Client: The target is a thioredoxin from Streptosporangiales: MSTAIATTDTFDELINGDLPVLVEFGAVWCGPCRMIEPVLEEMSVEYADRLRVAKIDVDEHPEIAMRYGALSVPTLILFKDGEQIRRTVGARPKRQLLKALEGGF

My starting binder is a nanobody: QVQLVESGGGLVQAGGSLRLSCVVSGSIFSLSAFGWYRQAPGKQRELVAAIMVGGNTHYVDSVKGRFTISKDNAKKTVYLQMNSLKPEDTADYFCNLGIASIYGGDVWGQGTQVTVSS

In silico complex, binder last:
Amino acid sequence: MSTAIATTDTFDELINGDLPVLVEFGAVWCGPCRMIEPVLEEMSVEYADRLRVAKIDVDEHPEIAMRYGALSVPTLILFKDGEQIRRTVGARPKRQLLKALEGGF
Amino acid sequence: QVQLVESGGGLVQAGGSLRLSCVVSGSIFSLSAFGWYRQAPGKQRELVAAIMVGGNTHYVDSVKGRFTISKDNAKKTVYLQMNSLKPEDTADYFCNLGIASIYGGDVWGQGTQVTVSS
Repeated sequence: MSTAIATTDTFDELINGDLPVLVEFGAVWCGPCRMIEPVLEEMSVEYADRLRVAKIDVDEHPEIAMRYGALSVPTLILFKDGEQIRRTVGARPKRQLLKALEGGF
Repeated sequence: QVQLVESGGGLVQAGGSLRLSCVVSGSIFSLSAFGWYRQAPGKQRELVAAIMVGGNTHYVDSVKGRFTISKDNAKKTVYLQMNSLKPEDTADYFCNLGIASIYGGDVWGQGTQVTVSS
């Protein structure tokens, strides 16, 4: 799978890996989260050599959602070397998402 | 347009209690998740308690057993009951809502200051 599924147990390893990681904080009840899934999958393939893309469910992993304050869904956070370097909230078109992440990968 | 008004903060001795309130307008209150955040001097704002749309509550370890988040749909008010307060709980406290959003917009109130003295 190009887009990874993150969990409480895998999250810290994921964000401390060799590449920047874009994590979508989402939920099964979140219609806008489903709207951006194709964009995230496209990015995971297009930028595979310089970006990882992952998803985490805020209801299944509330401790991670609490750590990053991700109550609104979708919340997209770009991590580099374990640190949050970009953040955007809401299901945005690909061009606007890429602009929000500019310079981060 | 969402508006959030926090209140109930103040100066309290360690071991004491406070109840914070957050009156919310301009949203569908019953369909929102809510959180209480705090920001200590020199630190980033952190989410310490949340109540999800389904009613499940979650807390960071440092406040579990001491803080309780709740809501009153009729009053459109979110509460944070803080018991057994410690000096390290000193911070500005803010509430906010979580929604499913096509375009995210964050609106924060002024917050309410909690100071816990030893």

Where do they meet?

Consultant: The binder's CDR3 forms backbone hydrogen bonds with target S72, V73, V89 and A91 and lies against P32, while CDR2 and the framework cover target M66 and L71. Numbering is sequential along each chain, not an antibody scheme. All structures and binding effects here are computed, not measured.

Client: Should I order G98P, Y103F and G104Y together? In CDR3, G98 grazes target L71 and S72, Y103 brushes R92 and its neighbours, and G104 bonds to V89's backbone.

Consultant: Predicted binding drops, and no reliable pose emerges. Proline may distort the loop, but the three effects can't be separated.

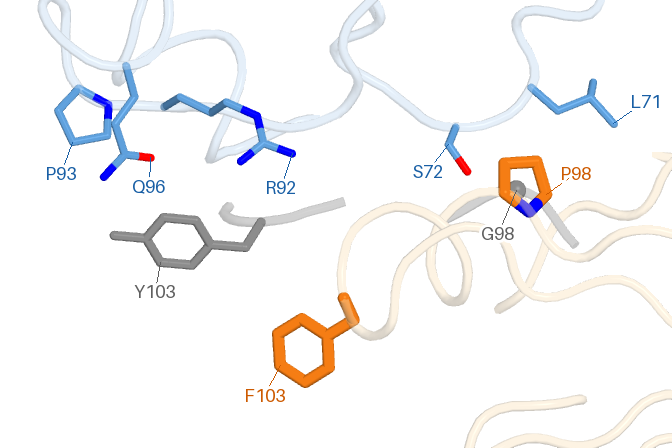
G98P and Y103F on the earlier pose near target L71, S72 and R92, with old side chains gray, new ones orange and target residues blue. Dashes in these pictures mark polar contacts in a single prediction; the text goes by what most predictions agree on, which may be fewer bonds.

Client: Would G35R strengthen the grip? This CDR1 glycine just reaches target L71.

Consultant: No, the modelled grip is far weaker and the pose uncertain. A long, charged side chain probably fits badly beside that leucine.

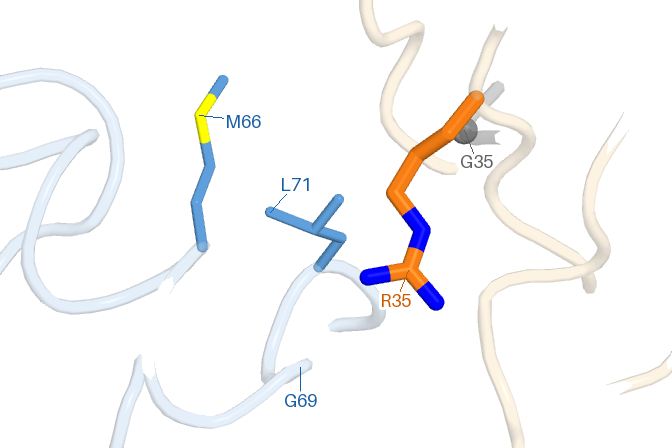
G35R with target M66, G69 and L71.

Client: Imagine only A100W, where the CDR3 alanine rests against target C30 and P32. How does affinity compare?

Consultant: It is predicted to be lower, without a dependable pose. Tryptophan may be too bulky here.

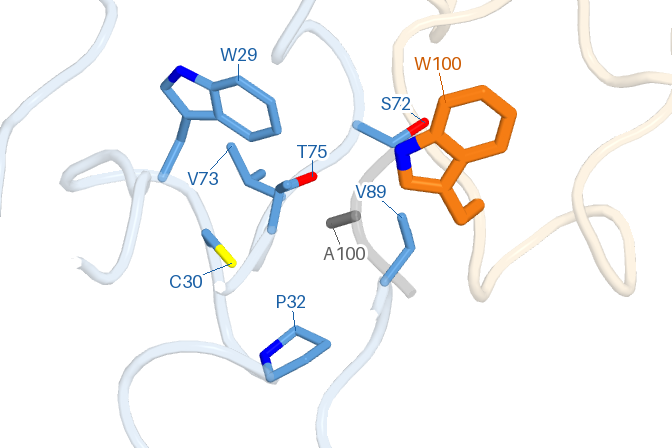
A100W on the earlier pose near target W29, C30 and P32.

Client: Is F34R with G98L and S101R better or worse? F34 in CDR1 and G98 both skim target L71, and S101 makes backbone bonds to V73 and A91.

Consultant: Worse, with the prediction unable to place the binder. Crowding or added charge could be responsible.

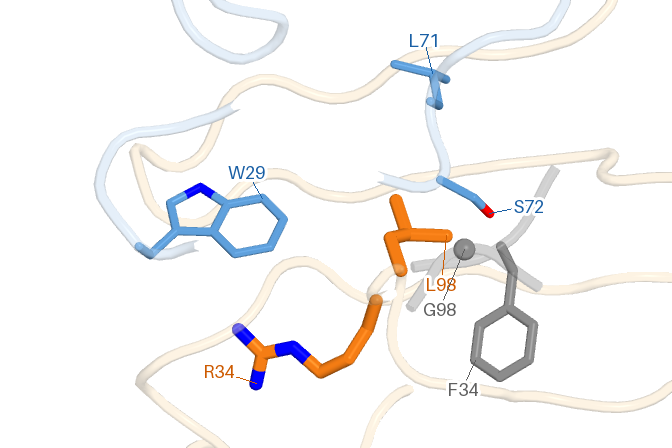
G98L and F34R with target W29, L71 and S72.

Client: Would G104Y alone help, given the glycine's backbone bond to target V89?

Consultant: No, computed binding stays roughly where it was. The tyrosine finds no lasting contact, so that bond seems dispensable.

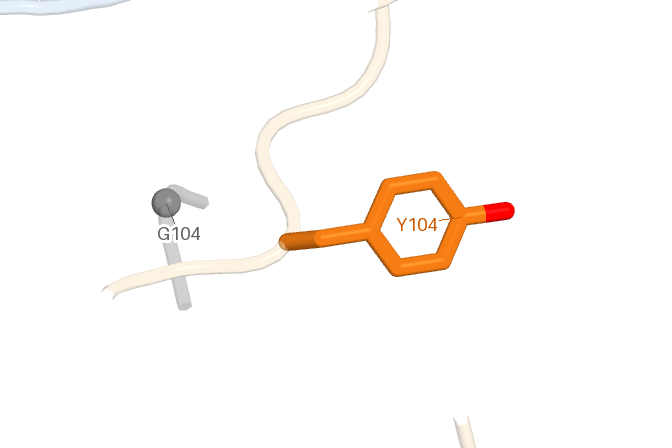
G104Y, with the old binder laid onto the new pose and no target residue close enough to draw.

Client: Suppose CDR3 takes I99L, Y103D and D106G. I99 bonds to target S72 and V73, while Y103 and D106 lightly touch V89.

Consultant: Expected affinity is lower. With no trustworthy pose, the contacts can't say why.

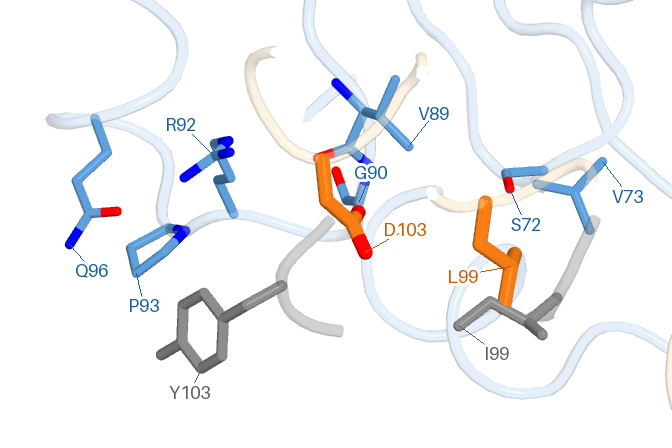
I99L and Y103D on the earlier pose near target S72, V73 and R92.

Client: Is A50S with S101A and I102F worth ordering? A50 in CDR2 meets target L71, S101 bonds to V73 and A91, and I102 bonds to A91 while covering P32 and M35.

Consultant: Predicted binding is about the same. A101 keeps both backbone bonds, and F102 covers the same patch but loses its bond. S50 makes only faint contact, and framework Y37 replaces L47 against target L71. These shifts may cancel out.

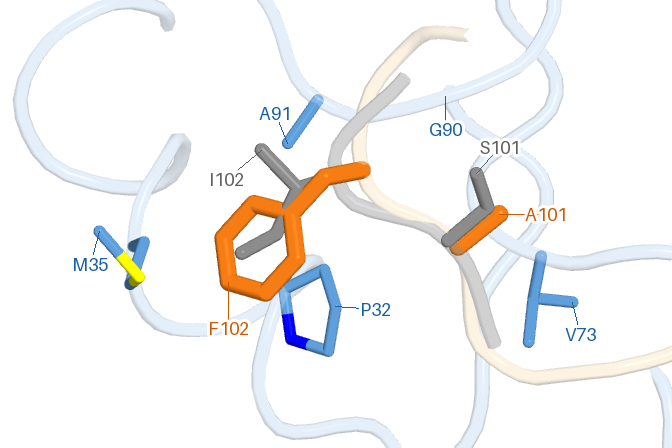
I102F and S101A with target P32, M35, V73 and A91.

Client: Would I99A tighten the hold? The isoleucine bonds to target S72 and V73 through its backbone.

Consultant: No, the modelled hold is similar. Alanine keeps only the V73 bond. The large side chain apparently offers little net benefit.

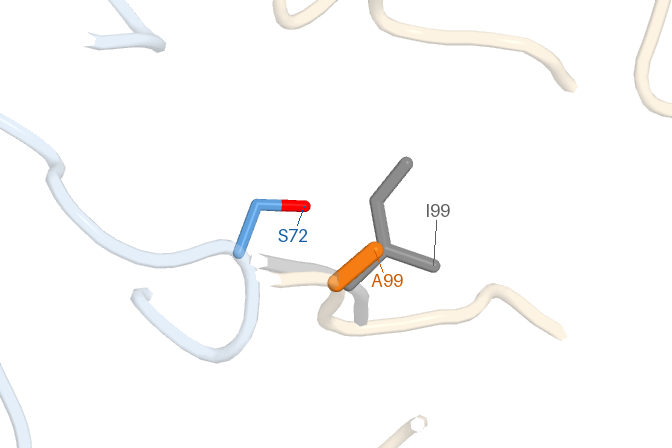
I99A with target S72.

Client: Imagine I99G instead, at that same residue bonded to target S72 and V73.

Consultant: Predicted affinity is higher, making this candidate the current lead. G99 pairs with the backbones of both L71 and V73, and binder Y37 gains contact with L71. Glycine probably permits a closer approach or a backbone shape that even alanine resists.

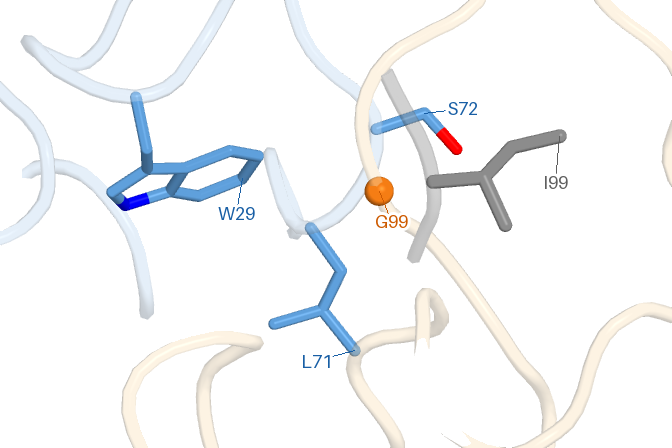
I99G with target W29, L71 and S72.

Client: Do G54V and A100I bind better or worse than the current lead? G54 in CDR2 has no consistent contact, and A100 touches target C30 and P32.

Consultant: Better in the prediction, so both carry forward. V54, I100 and binder M52 now gather around target W29, and I100 still meets P32. Binder N56 and H58 gain hydrogen bonds to target D59, while CDR3 loses its backbone bonds to A91 and V89. Burying the tryptophan likely outweighs those losses, though neither substitution can take sole credit.

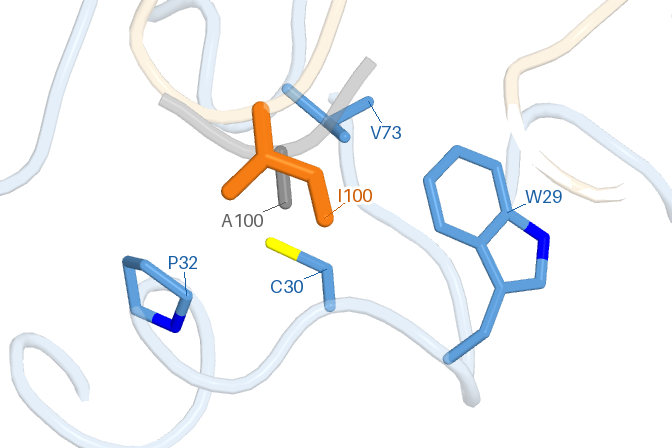
A100I with target W29, C30, P32 and V73.

Client: Would S101G, Y103P and G104T strengthen the grip? S101 bonds to target V73, Y103 now lies against R92 and hydrogen-bonds to it, and G104 is free.

Consultant: Yes, modelled binding strengthens, and this becomes the current lead. G101 keeps the V73 bond, while P103 and T104 only graze the target around S72. The contacts don't explain the gain; perhaps the loop adopts its bound shape more easily.

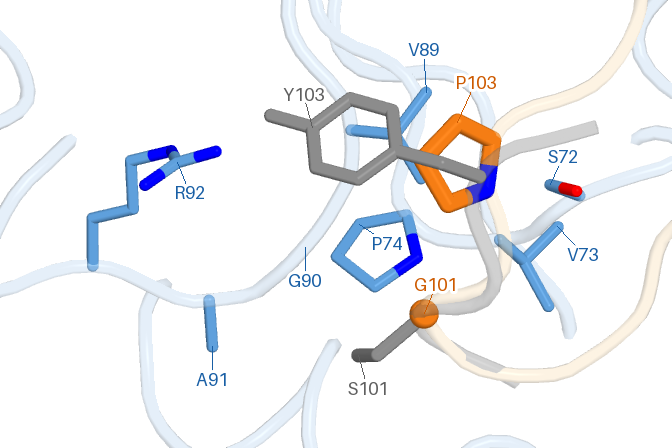
S101G and Y103P with target S72, V73, V89 and R92.

Client: Picture G99K with P103Q. G99 now bonds to target L71, S72 and V73, and P103 brushes S72 and V89.

Consultant: Expected affinity is far lower. Q103 settles against V89, but K99 loses the L71 bond and binder I102 loses one to S72. That fits a need for glycine at 99, although removing the proline may matter too.

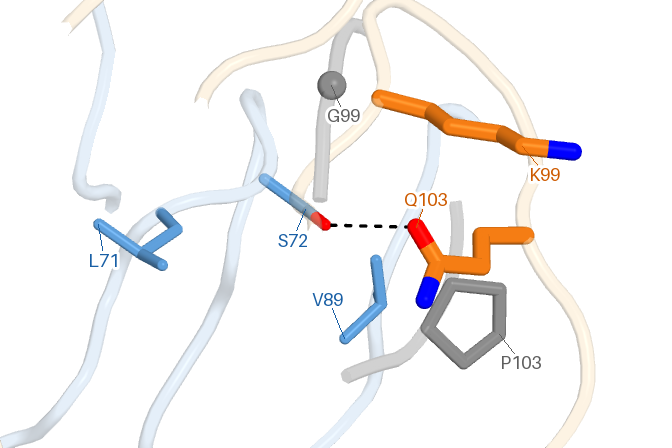
G99K and P103Q with target L71, S72 and V89.

Client: Should I order I100L? The isoleucine spans target W29 and P32.

Consultant: Predicted binding falls sharply. Leucine meets W29 and C30 but gives up P32. The two residues are the same size, so the position of the branch probably matters.

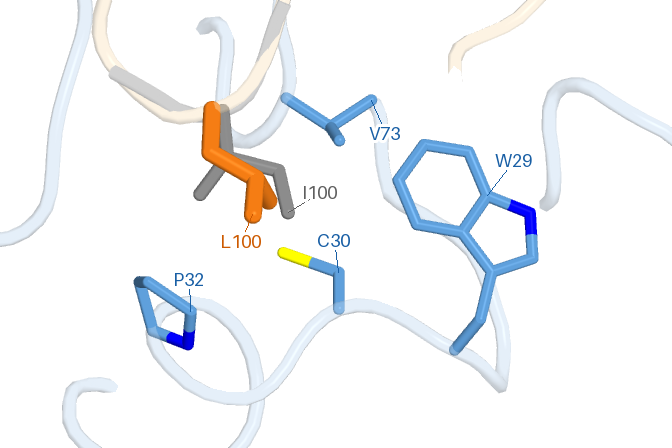
I100L with target W29, C30, P32 and V73.

Client: Would M52F improve the hold? This CDR2 methionine touches target W29 and L71.

Consultant: No, the computed hold is much weaker. The ring leaves W29 for target V58, P62, A65 and M66, while keeping L71. Binder Y37 loses L71, L47 loses G69, and N56 loses its D59 bond. The rigid ring seems to unseat its neighbours.

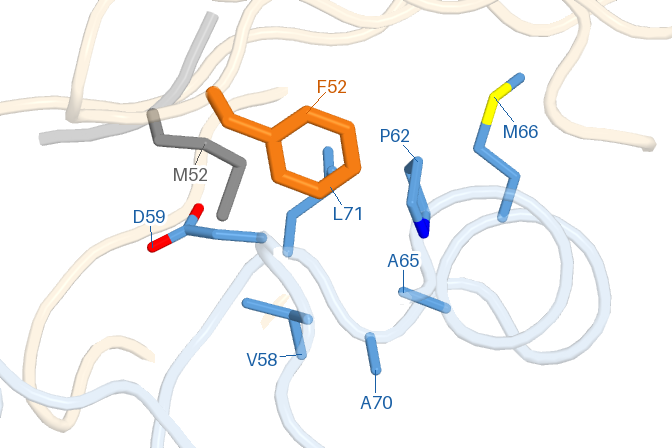
M52F with target V58, P62, A65, M66 and L71.

Client: How does I100T compare, again replacing the isoleucine against target W29 and P32?

Consultant: Its predicted affinity is far lower. Threonine keeps P32 but loses W29, and binder G99 loses its L71 bond. It branches like isoleucine but is probably too short and polar.

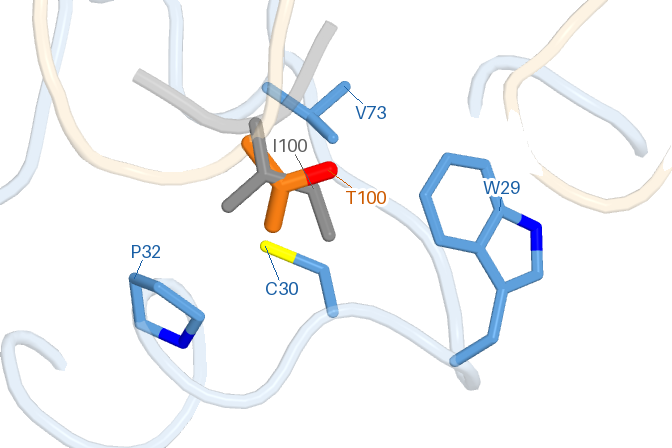
I100T with target W29, C30, P32 and V73.

Client: Is G98S with P103G better or worse? Both residues make only slight contact, G98 with target L71 and S72, and P103 with S72 and V89.

Consultant: Far worse as modelled, with no convincing pose. Either may shape the loop despite touching so little.

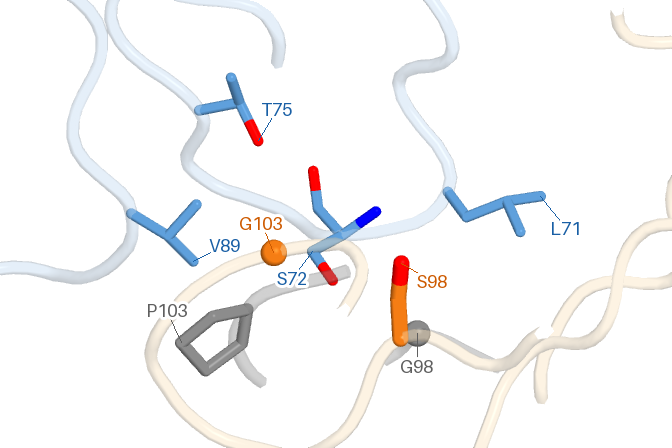
G98S and P103G on the earlier pose near target L71, S72 and V89.

Client: Would V54P strengthen the grip? The valine leans on target W29.

Consultant: Yes, predicted binding strengthens, and this candidate becomes the current lead. Proline keeps the W29 contact, though binder M52 loses L71. The contacts alone don't account for it, but proline sits well against aromatic rings and may stiffen CDR2.

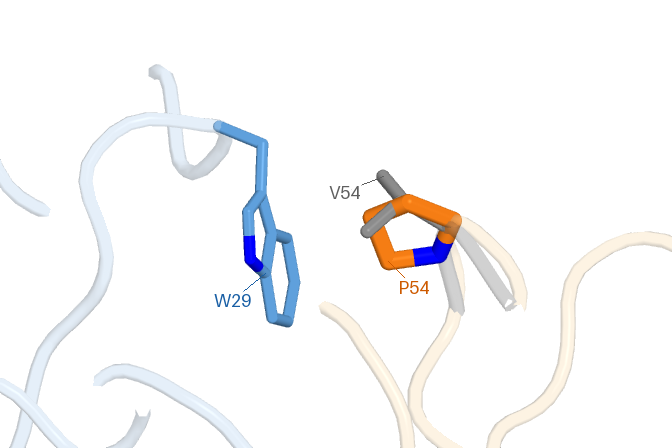
V54P with target W29.

Client: Which design comes out best overall?

Consultant: That one, which carries G54P, I99G, A100I, S101G, Y103P and G104T: QVQLVESGGGLVQAGGSLRLSCVVSGSIFSLSAFGWYRQAPGKQRELVAAIMVPGNTHYVDSVKGRFTISKDNAKKTVYLQMNSLKPEDTADYFCNLGGIGIPTGDVWGQGTQVTVSS

It is predicted to bind far better than the starting nanobody, and its modelled interface is confident.

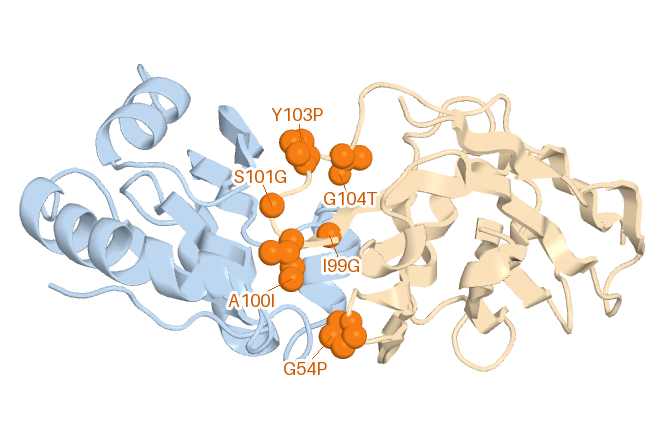
The final complex, with the target pale blue, the binder pale orange and side chains that differ from the start as orange spheres.

Client: So what does this target want from a binder?

Consultant: The predictions favor nonpolar side chains around target W29, supplied by binder M52, V53, P54 and I100, with isoleucine also reaching target P32. They favor backbone hydrogen bonds from binder G99, G101 and I102 to the target's L71 to V73 stretch, with glycine preferred at 99. Polar N56 and H58 bond to target D59, while binder Y37, L47, A50, H58 and V60 cover the largely hydrophobic patch of target P62, M66, G69 and L71.

They argue against arginine at binder position 35, phenylalanine at 52, and tryptophan, leucine or threonine at 100. Keeping G98 and P103 also looks prudent, although that evidence comes only from combined substitutions.